User: The target is a DUF4143 domain-containing protein from Mycoplasmatota: MSDLNLYGLLFEGLVIRDLKVYAQANEAKVYHYQDYLDNELDAVIEFKNGEWCAIEIKLGLNQVEQAAKQLNKAIDAITRSKNKPPINKCIIVGFGNLVYKRKEDGIIVIPINALKD
The starting design is a 93-residue minibinder: SMPTNEEIAEALILLILSILGTPDPDDDQLALMALLVHALAAVRSGSEKAITKAFGKFSIDDLREFIKKYPKEKKNFEIVIQVAKEAKRILGL

Co-folded model of the target and the binder:
């Protein structure tokens, strides 16, 4: 396993740990999603009001297009079975310099500069 | 008394998640999220200089206006305001 692959797994774990702290404070649930059809989301946030947010986690901006494809495919599959769509779709990246919304699919890209400095 | 880095990080995460729980966040909400994310990275770095610099970027007036949009998050916004005021004092702003 390359050092970048290991660092990506550790980064994902730290992001999910931080999100779970929020779940305790706000009666929200944060969990990894995987079903028997191999639809996978790195994290789901379920809010108290029944809304949910879908999250993919990557190290860098060069992975955003791949992550968007994975995220949209998984969401399409999950919502086909009478589930409402997520209130927001997010890609968390380790490196970047702005939060922005992708025009083509509405995914919010969120850089957490955990590797900066 | 000043909040701990863990209390600050929790407040920042809660505010970020509140924006993510808002349908169709507008440009002002995304700009706030960018500042919150930057501040969270600074807190997680453990660098007091990075924390001061990041929190110095918040507008206190803007944070108070956002409380109107997110009244349940008032306590978390007040934590950010407290740290931002201290950061601005240190920076001479």
């Amino acid at each position: 396993m390359s050092d970048l692959n290991l660092y990506g797994l550790l980064f994902e774990g730290l992001v999910i740990r931080d999100l779970k702290v929020y779940a305790q404070a706000n009666e929200a649930k944060v969990y990894h999603y995987q079903d028997y059809l191999d639809n996978e989301l790195d994290a789901v946030i379920e809010f108290k009001n029944g809304e949910w947010c879908a999250i993919e986690i990557k190290l860098g901006l060069n992975q955003v297009e791949q992550a968007a494809k994975q995220l949209n495919k998984a969401i399409d599959a999950i919502t086909r079975s009478k589930n409402k769509p997520p209130i927001n779709k997010c890609i968390i990246v380790g490196f970047g310099n702005l939060v922005y919304k992708r025009k083509e699919d509405g995914i919010i890209v969120i850089p957490i500069n955990a590797l900066k400095d | 008394s000043m909040p701990t880095n863990e209390e600050i990080a929790e407040a920042l995460i809660l505010l970020i998640l509140s924006i993510l729980g808002t349908p169709d966040p507008d440009d002002d909400q995304l700009a706030l999220m960018a500042l919150l994310v930057h501040a969270l990275a600074a807190v997680r770095s453990g660098s007091e200089k990075a924390i001061t610099k990041a929190f110095g970027k918040f507008s206190i007036d803007d944070l108070r206006e956002f409380i109107k949009k997110y009244p349940k998050e008032k306590k978390n916004f007040e934590i950010v305001i407290q740290v931002a005021k201290e950061a601005k004092r240190i920076l001479g702003l």
Where do they meet?

Expert: The binder's first helix lies against a target helix bearing Asp18, Tyr22 and Asn26. The following loop passes target Ile87, Asn88 and Lys101, and the second helix covers target Val99, Ile110 and Ile112. All structures and outcomes here are computed, with no experimental confirmation. Each design is compared with the template, the best design so far.

User: What does P25Q do?

Expert: Binder Pro25, in the loop, rests on target Asn88 and Ile108 and makes a backbone hydrogen bond to Lys101. The design ranks lower. Glutamine hydrogen-bonds to target Asn88 and Lys101, but this may not repay the lost packing and the lost salt bridge between binder Asp24 and target Lys101.

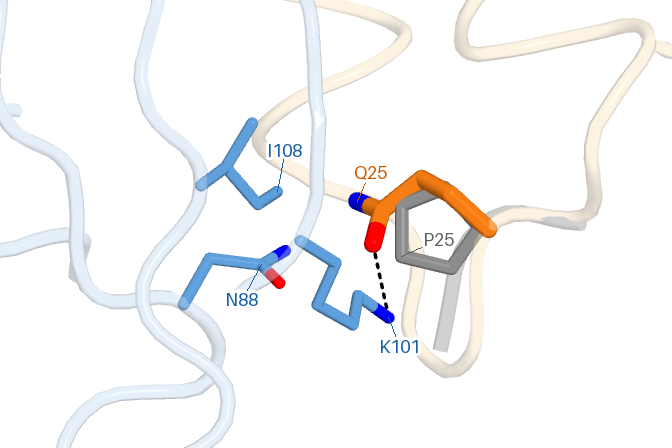
P25Q, with the old side chain gray, the new one orange, and target Asn88, Lys101 and Ile108 blue. Each close-up shows one of several predicted models, with close polar atoms joined by dashes; the discussion ignores those that don't recur across predictions.

User: And L17K?

Expert: Binder Leu17, in the first helix, touches target Leu19 and Ile45. Lysine ranks far worse. No reliable placement of the binder emerges, possibly because a charge is costly in this nonpolar patch.

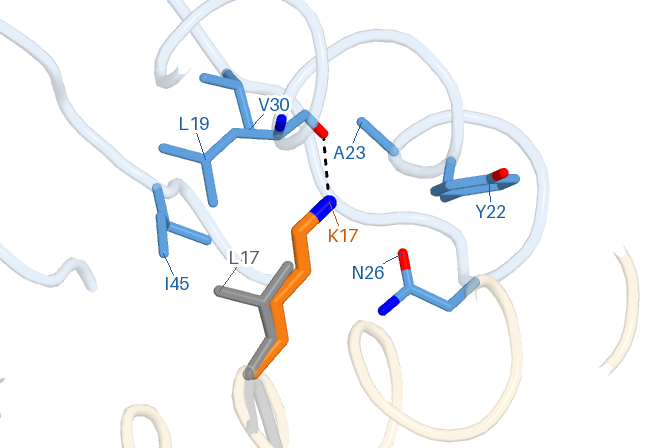
L17K beside target Leu19, Tyr22 and Ile45.

User: How does I13R fare?

Expert: In the same helix, binder Ile13 lies against target Asp18 and Tyr22. The predicted effect is negative. Arginine forms a salt bridge with Asp18 but leaves Tyr22, suggesting that nonpolar packing is worth more here than a charge pair.

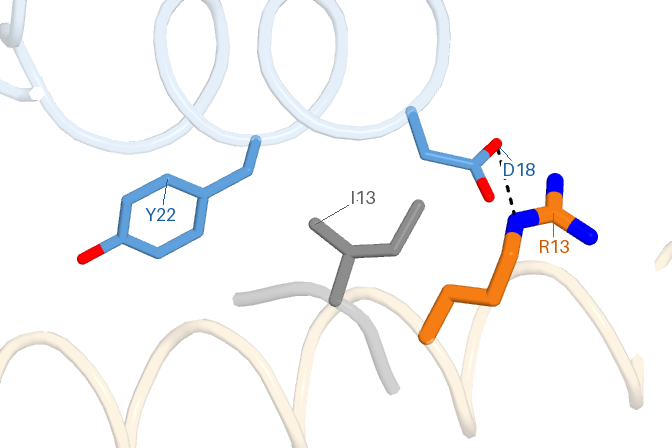
I13R with target Asp18 and Tyr22.

User: What about L17D?

Expert: This again replaces the binder leucine touching target Leu19 and Ile45. The calculation strongly disfavors it. As with lysine, the binder's position is uncertain, so either charge seems unwelcome.

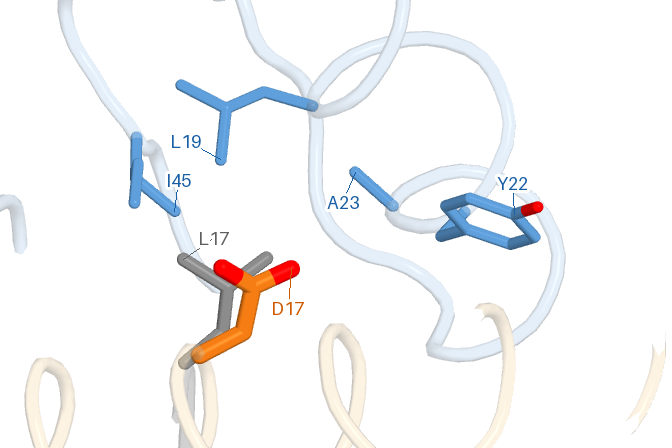
L17D near target Leu19, Tyr22 and Ile45.

User: What happens with A41L?

Expert: Binder Ala41, in the second helix, only grazes target Asn113. Leucine ranks worse. It reaches target Ile112, and binder Arg44 gains contact with target Tyr22. These gains do not explain the drop, though crowding might.

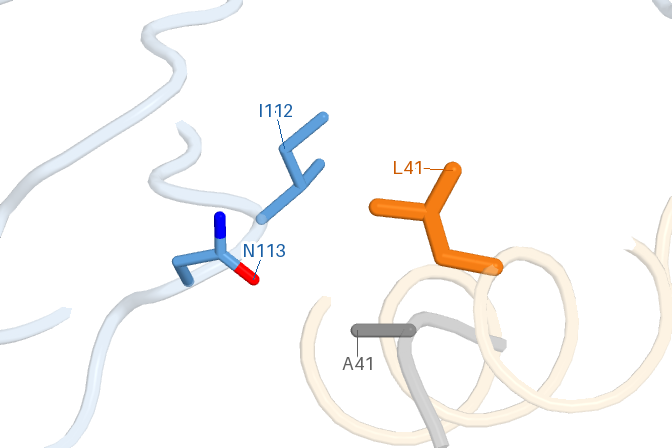
A41L with target Ile112 and Asn113.

User: And L20I?

Expert: Binder Leu20, in the first helix, touches target Ile110 and makes a backbone hydrogen bond to Asn88. This design ranks better and becomes the template. Isoleucine keeps both contacts and adds target Cys53 and Cys90, so its shape may suit these strands better. The binder also shifts: its Leu14 gains target Val21 and its Val37 gains target Pro111, while its Ile13, Leu17 and Pro25 lose some packing.

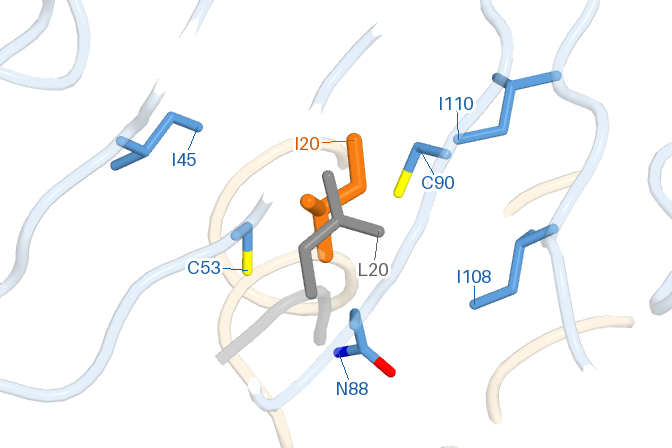
L20I among target Cys53, Asn88, Cys90 and Ile110.

User: What does P23F do?

Expert: Binder Pro23 sits in the loop against target Ile87. The mutation is predicted to be very harmful. The complex has no dependable arrangement; perhaps the loop needs proline's rigidity or cannot house an aromatic ring.

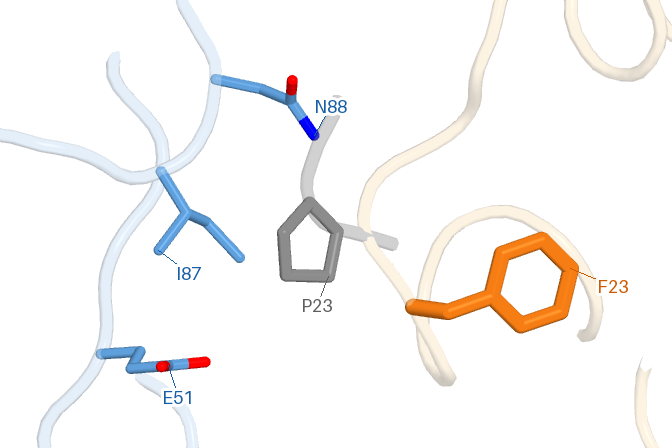
P23F laid onto the template's pose, near target Glu51, Ile87 and Asn88.

User: How about T22S?

Expert: Binder Thr22, also in the loop, makes a backbone hydrogen bond to target Asn88. Serine ranks lower. The bond persists, so the contacts offer no explanation, although threonine's branching may steady the loop.

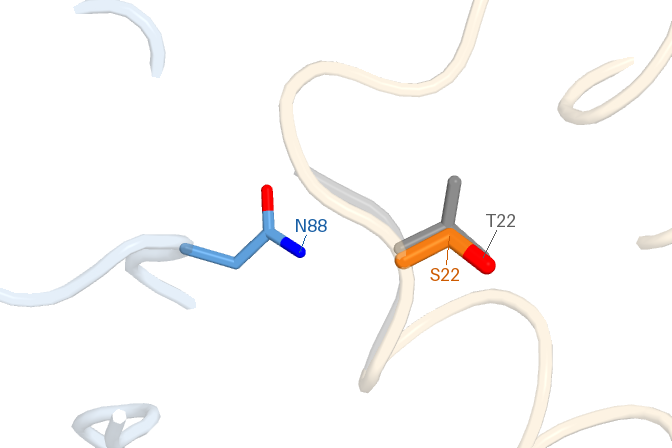
T22S with target Asn88.

User: And V37F?

Expert: In the template's second helix, Val37 leans on target Pro111. The design ranks far lower. Phenylalanine meets target Ile110 and Ile112 instead, and the binder moves, rearranging its first helix's contacts around target Val21 and Tyr22. The ring is probably too bulky for the previous fit.

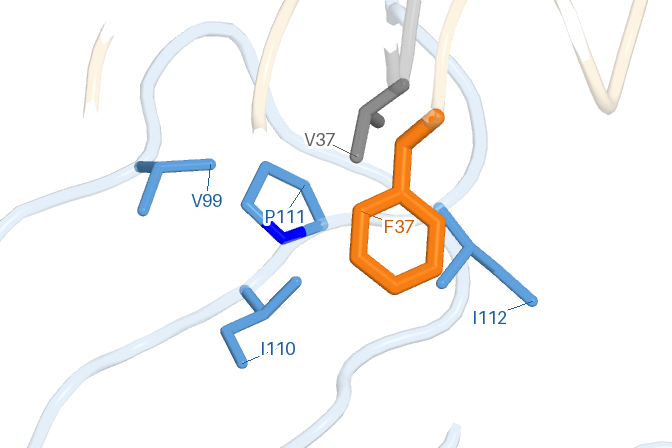
V37F beside target Ile110, Pro111 and Ile112.

User: What happens with L17G?

Expert: Binder Leu17 now touches target Leu19 and Tyr22. The calculation favors glycine, which joins L20I in the template. It makes a backbone hydrogen bond to target Tyr22, and binder Ile13 gains target Val21, although binder Ile20 and Val37 lose target Cys90 and Pro111, respectively. Glycine may let the helices settle together without burying a charge.

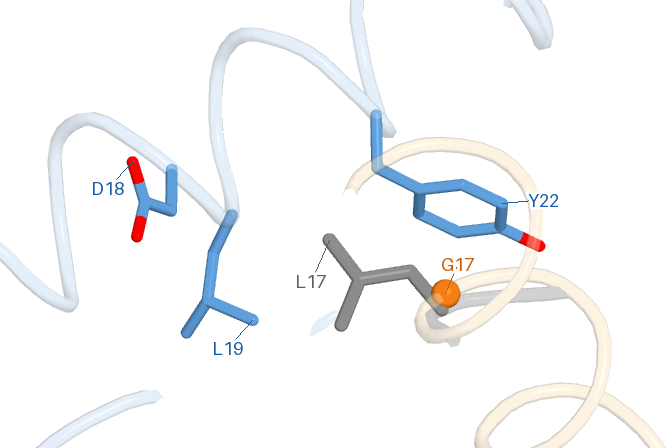
L17G with target Asp18, Leu19 and Tyr22.

User: How does A41G fare?

Expert: Binder Ala41 now rests against target Asn113. The mutation is predicted to be harmless but no help, so alanine stays. Glycine hardly reaches Asn113, and binder Ile20 loses target Cys53. Alanine's methyl group seems to contribute little.

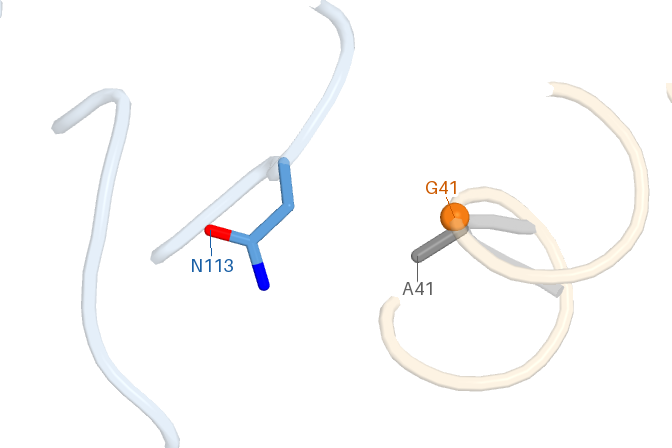
A41G beside target Asn113.

User: What about I19M?

Expert: Binder Ile19, in the first helix, just brushes target Asn88. Methionine ranks worse. Its contact is equally faint, while binder Val37 regains target Pro111 and binder Ile20 loses target Cys53. The cause is unclear and may be indirect.

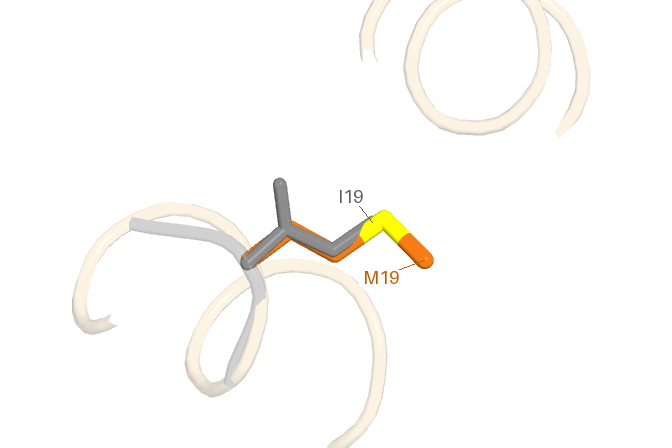
I19M, with no target residue close enough to draw.

User: And G17F?

Expert: Binder Gly17 has its backbone hydrogen bond to target Tyr22. The ranking is about the same, and glycine remains. Phenylalanine contacts target Asp18, Leu19, Tyr22 and Ile92, and binder Ile20 regains target Cys90. This packing may offset the lost bond, suggesting that charge matters more than size here.

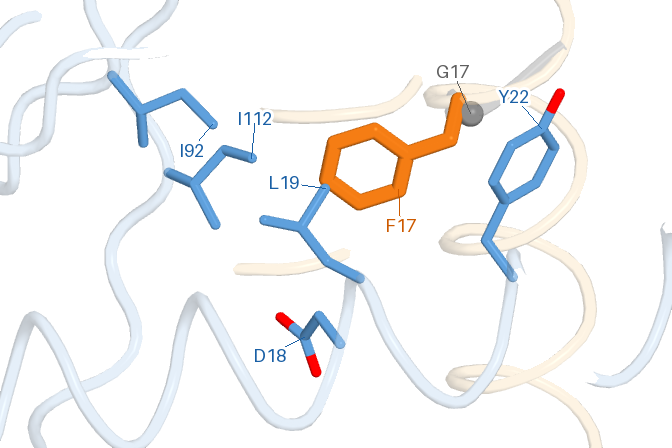
G17F among target Asp18, Leu19, Tyr22 and Ile92.

User: What does A41I do?

Expert: It replaces the binder alanine lying against target Asn113. The predicted effect is strongly negative. Isoleucine touches target Ile112 and Asn113, and binder Val37 also reaches Ile112. With leucine disfavored and glycine tolerated, space here is probably tight.

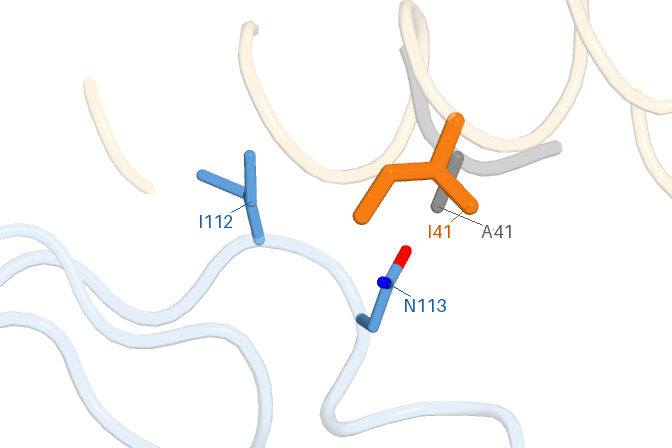
A41I with target Ile112 and Asn113.

User: How about A34T?

Expert: Binder Ala34, in the second helix, contacts target Val99. Threonine ranks higher and enters the template. It lies against target Leu98 and Val99 and hydrogen-bonds to the Val99 backbone. Binder His38 gains a hydrogen bond to the backbone of target Asn97, while binder Leu30 loses target Ile108. Threonine likely suits this strand by offering both a methyl group for packing and a hydroxyl for the backbone.

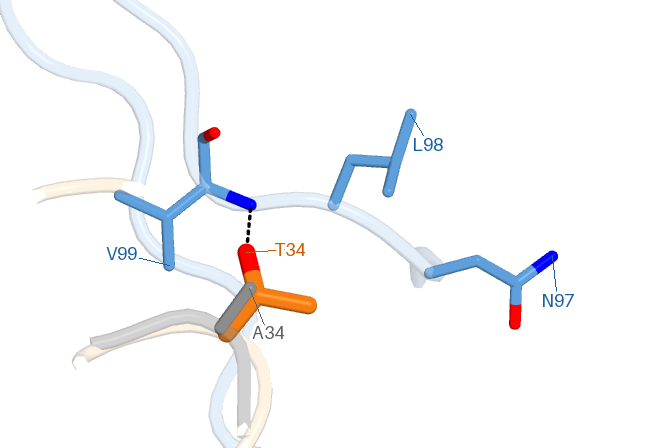
A34T beside target Asn97, Leu98 and Val99.

User: And E73L?

Expert: Binder Glu73, in a later loop, has only marginal contact with target Asn26. The ranking hardly moves, so the template stands. Leucine finds no stable target partner, and binder Ile20 loses target Cys53. The position appears peripheral.

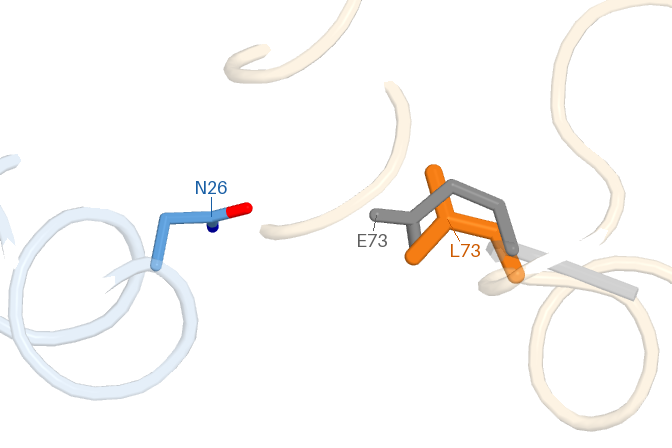
E73L near target Asn26.

User: What happens with S18T?

Expert: Binder Ser18, in the first helix, skims target Tyr22. The predicted effect is neutral, and serine is kept. Threonine touches Tyr22 just as lightly, so its extra methyl group probably adds little.

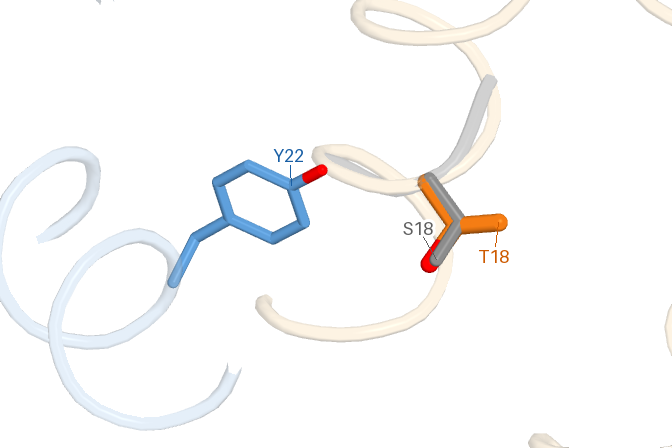
S18T with target Tyr22.

User: Which design is best overall?

Expert: The one carrying L17G/L20I/A34T, which ranks far better than the start and has a confidently predicted interface: SMPTNEEIAEALILLIGSIIGTPDPDDDQLALMTLLVHALAAVRSGSEKAITKAFGKFSIDDLREFIKKYPKEKKNFEIVIQVAKEAKRILGL

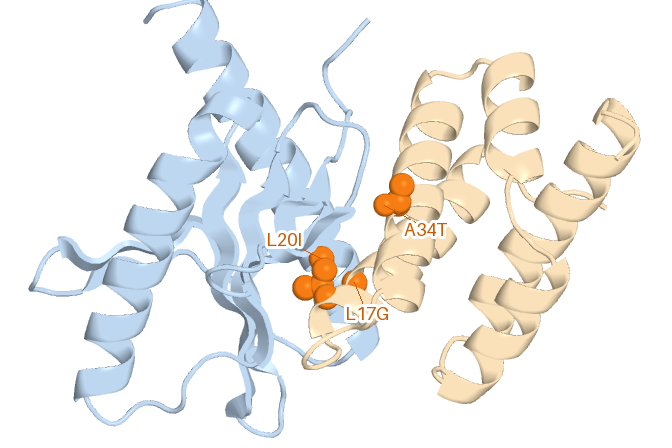
The final complex, with the target pale blue, the binder pale orange, and L17G/L20I/A34T marked by orange spheres.

User: What does this target want from a binder?

Expert: The predictions favor nonpolar packing supported by backbone hydrogen bonds. In the binder's first helix, Ile13 and Leu14 cover the target helix around Val21, and Ile20 fits against target Cys53 and Ile110. Binder position 17 does best uncharged, with glycine and phenylalanine ranking alike.

In the binder's loop, Thr22, Pro23 and Pro25 are preferred to the replacements tried, and run along target Ile87, Asn88 and Lys101. In the second helix, binder Leu30 and Met33 cover target Val99, position 34 favors threonine bonding to the target backbone, position 37 prefers valine to phenylalanine, and position 41 suits alanine or glycine. Binder Asp24 and Arg44 form modelled salt bridges with target Lys101 and Asp18, respectively, though no mutation tests them directly.

The predictions disfavor a charge at binder position 17, arginine at 13, methionine at 19, and bulky side chains at 23, 37 or 41, even where the bulk adds contacts.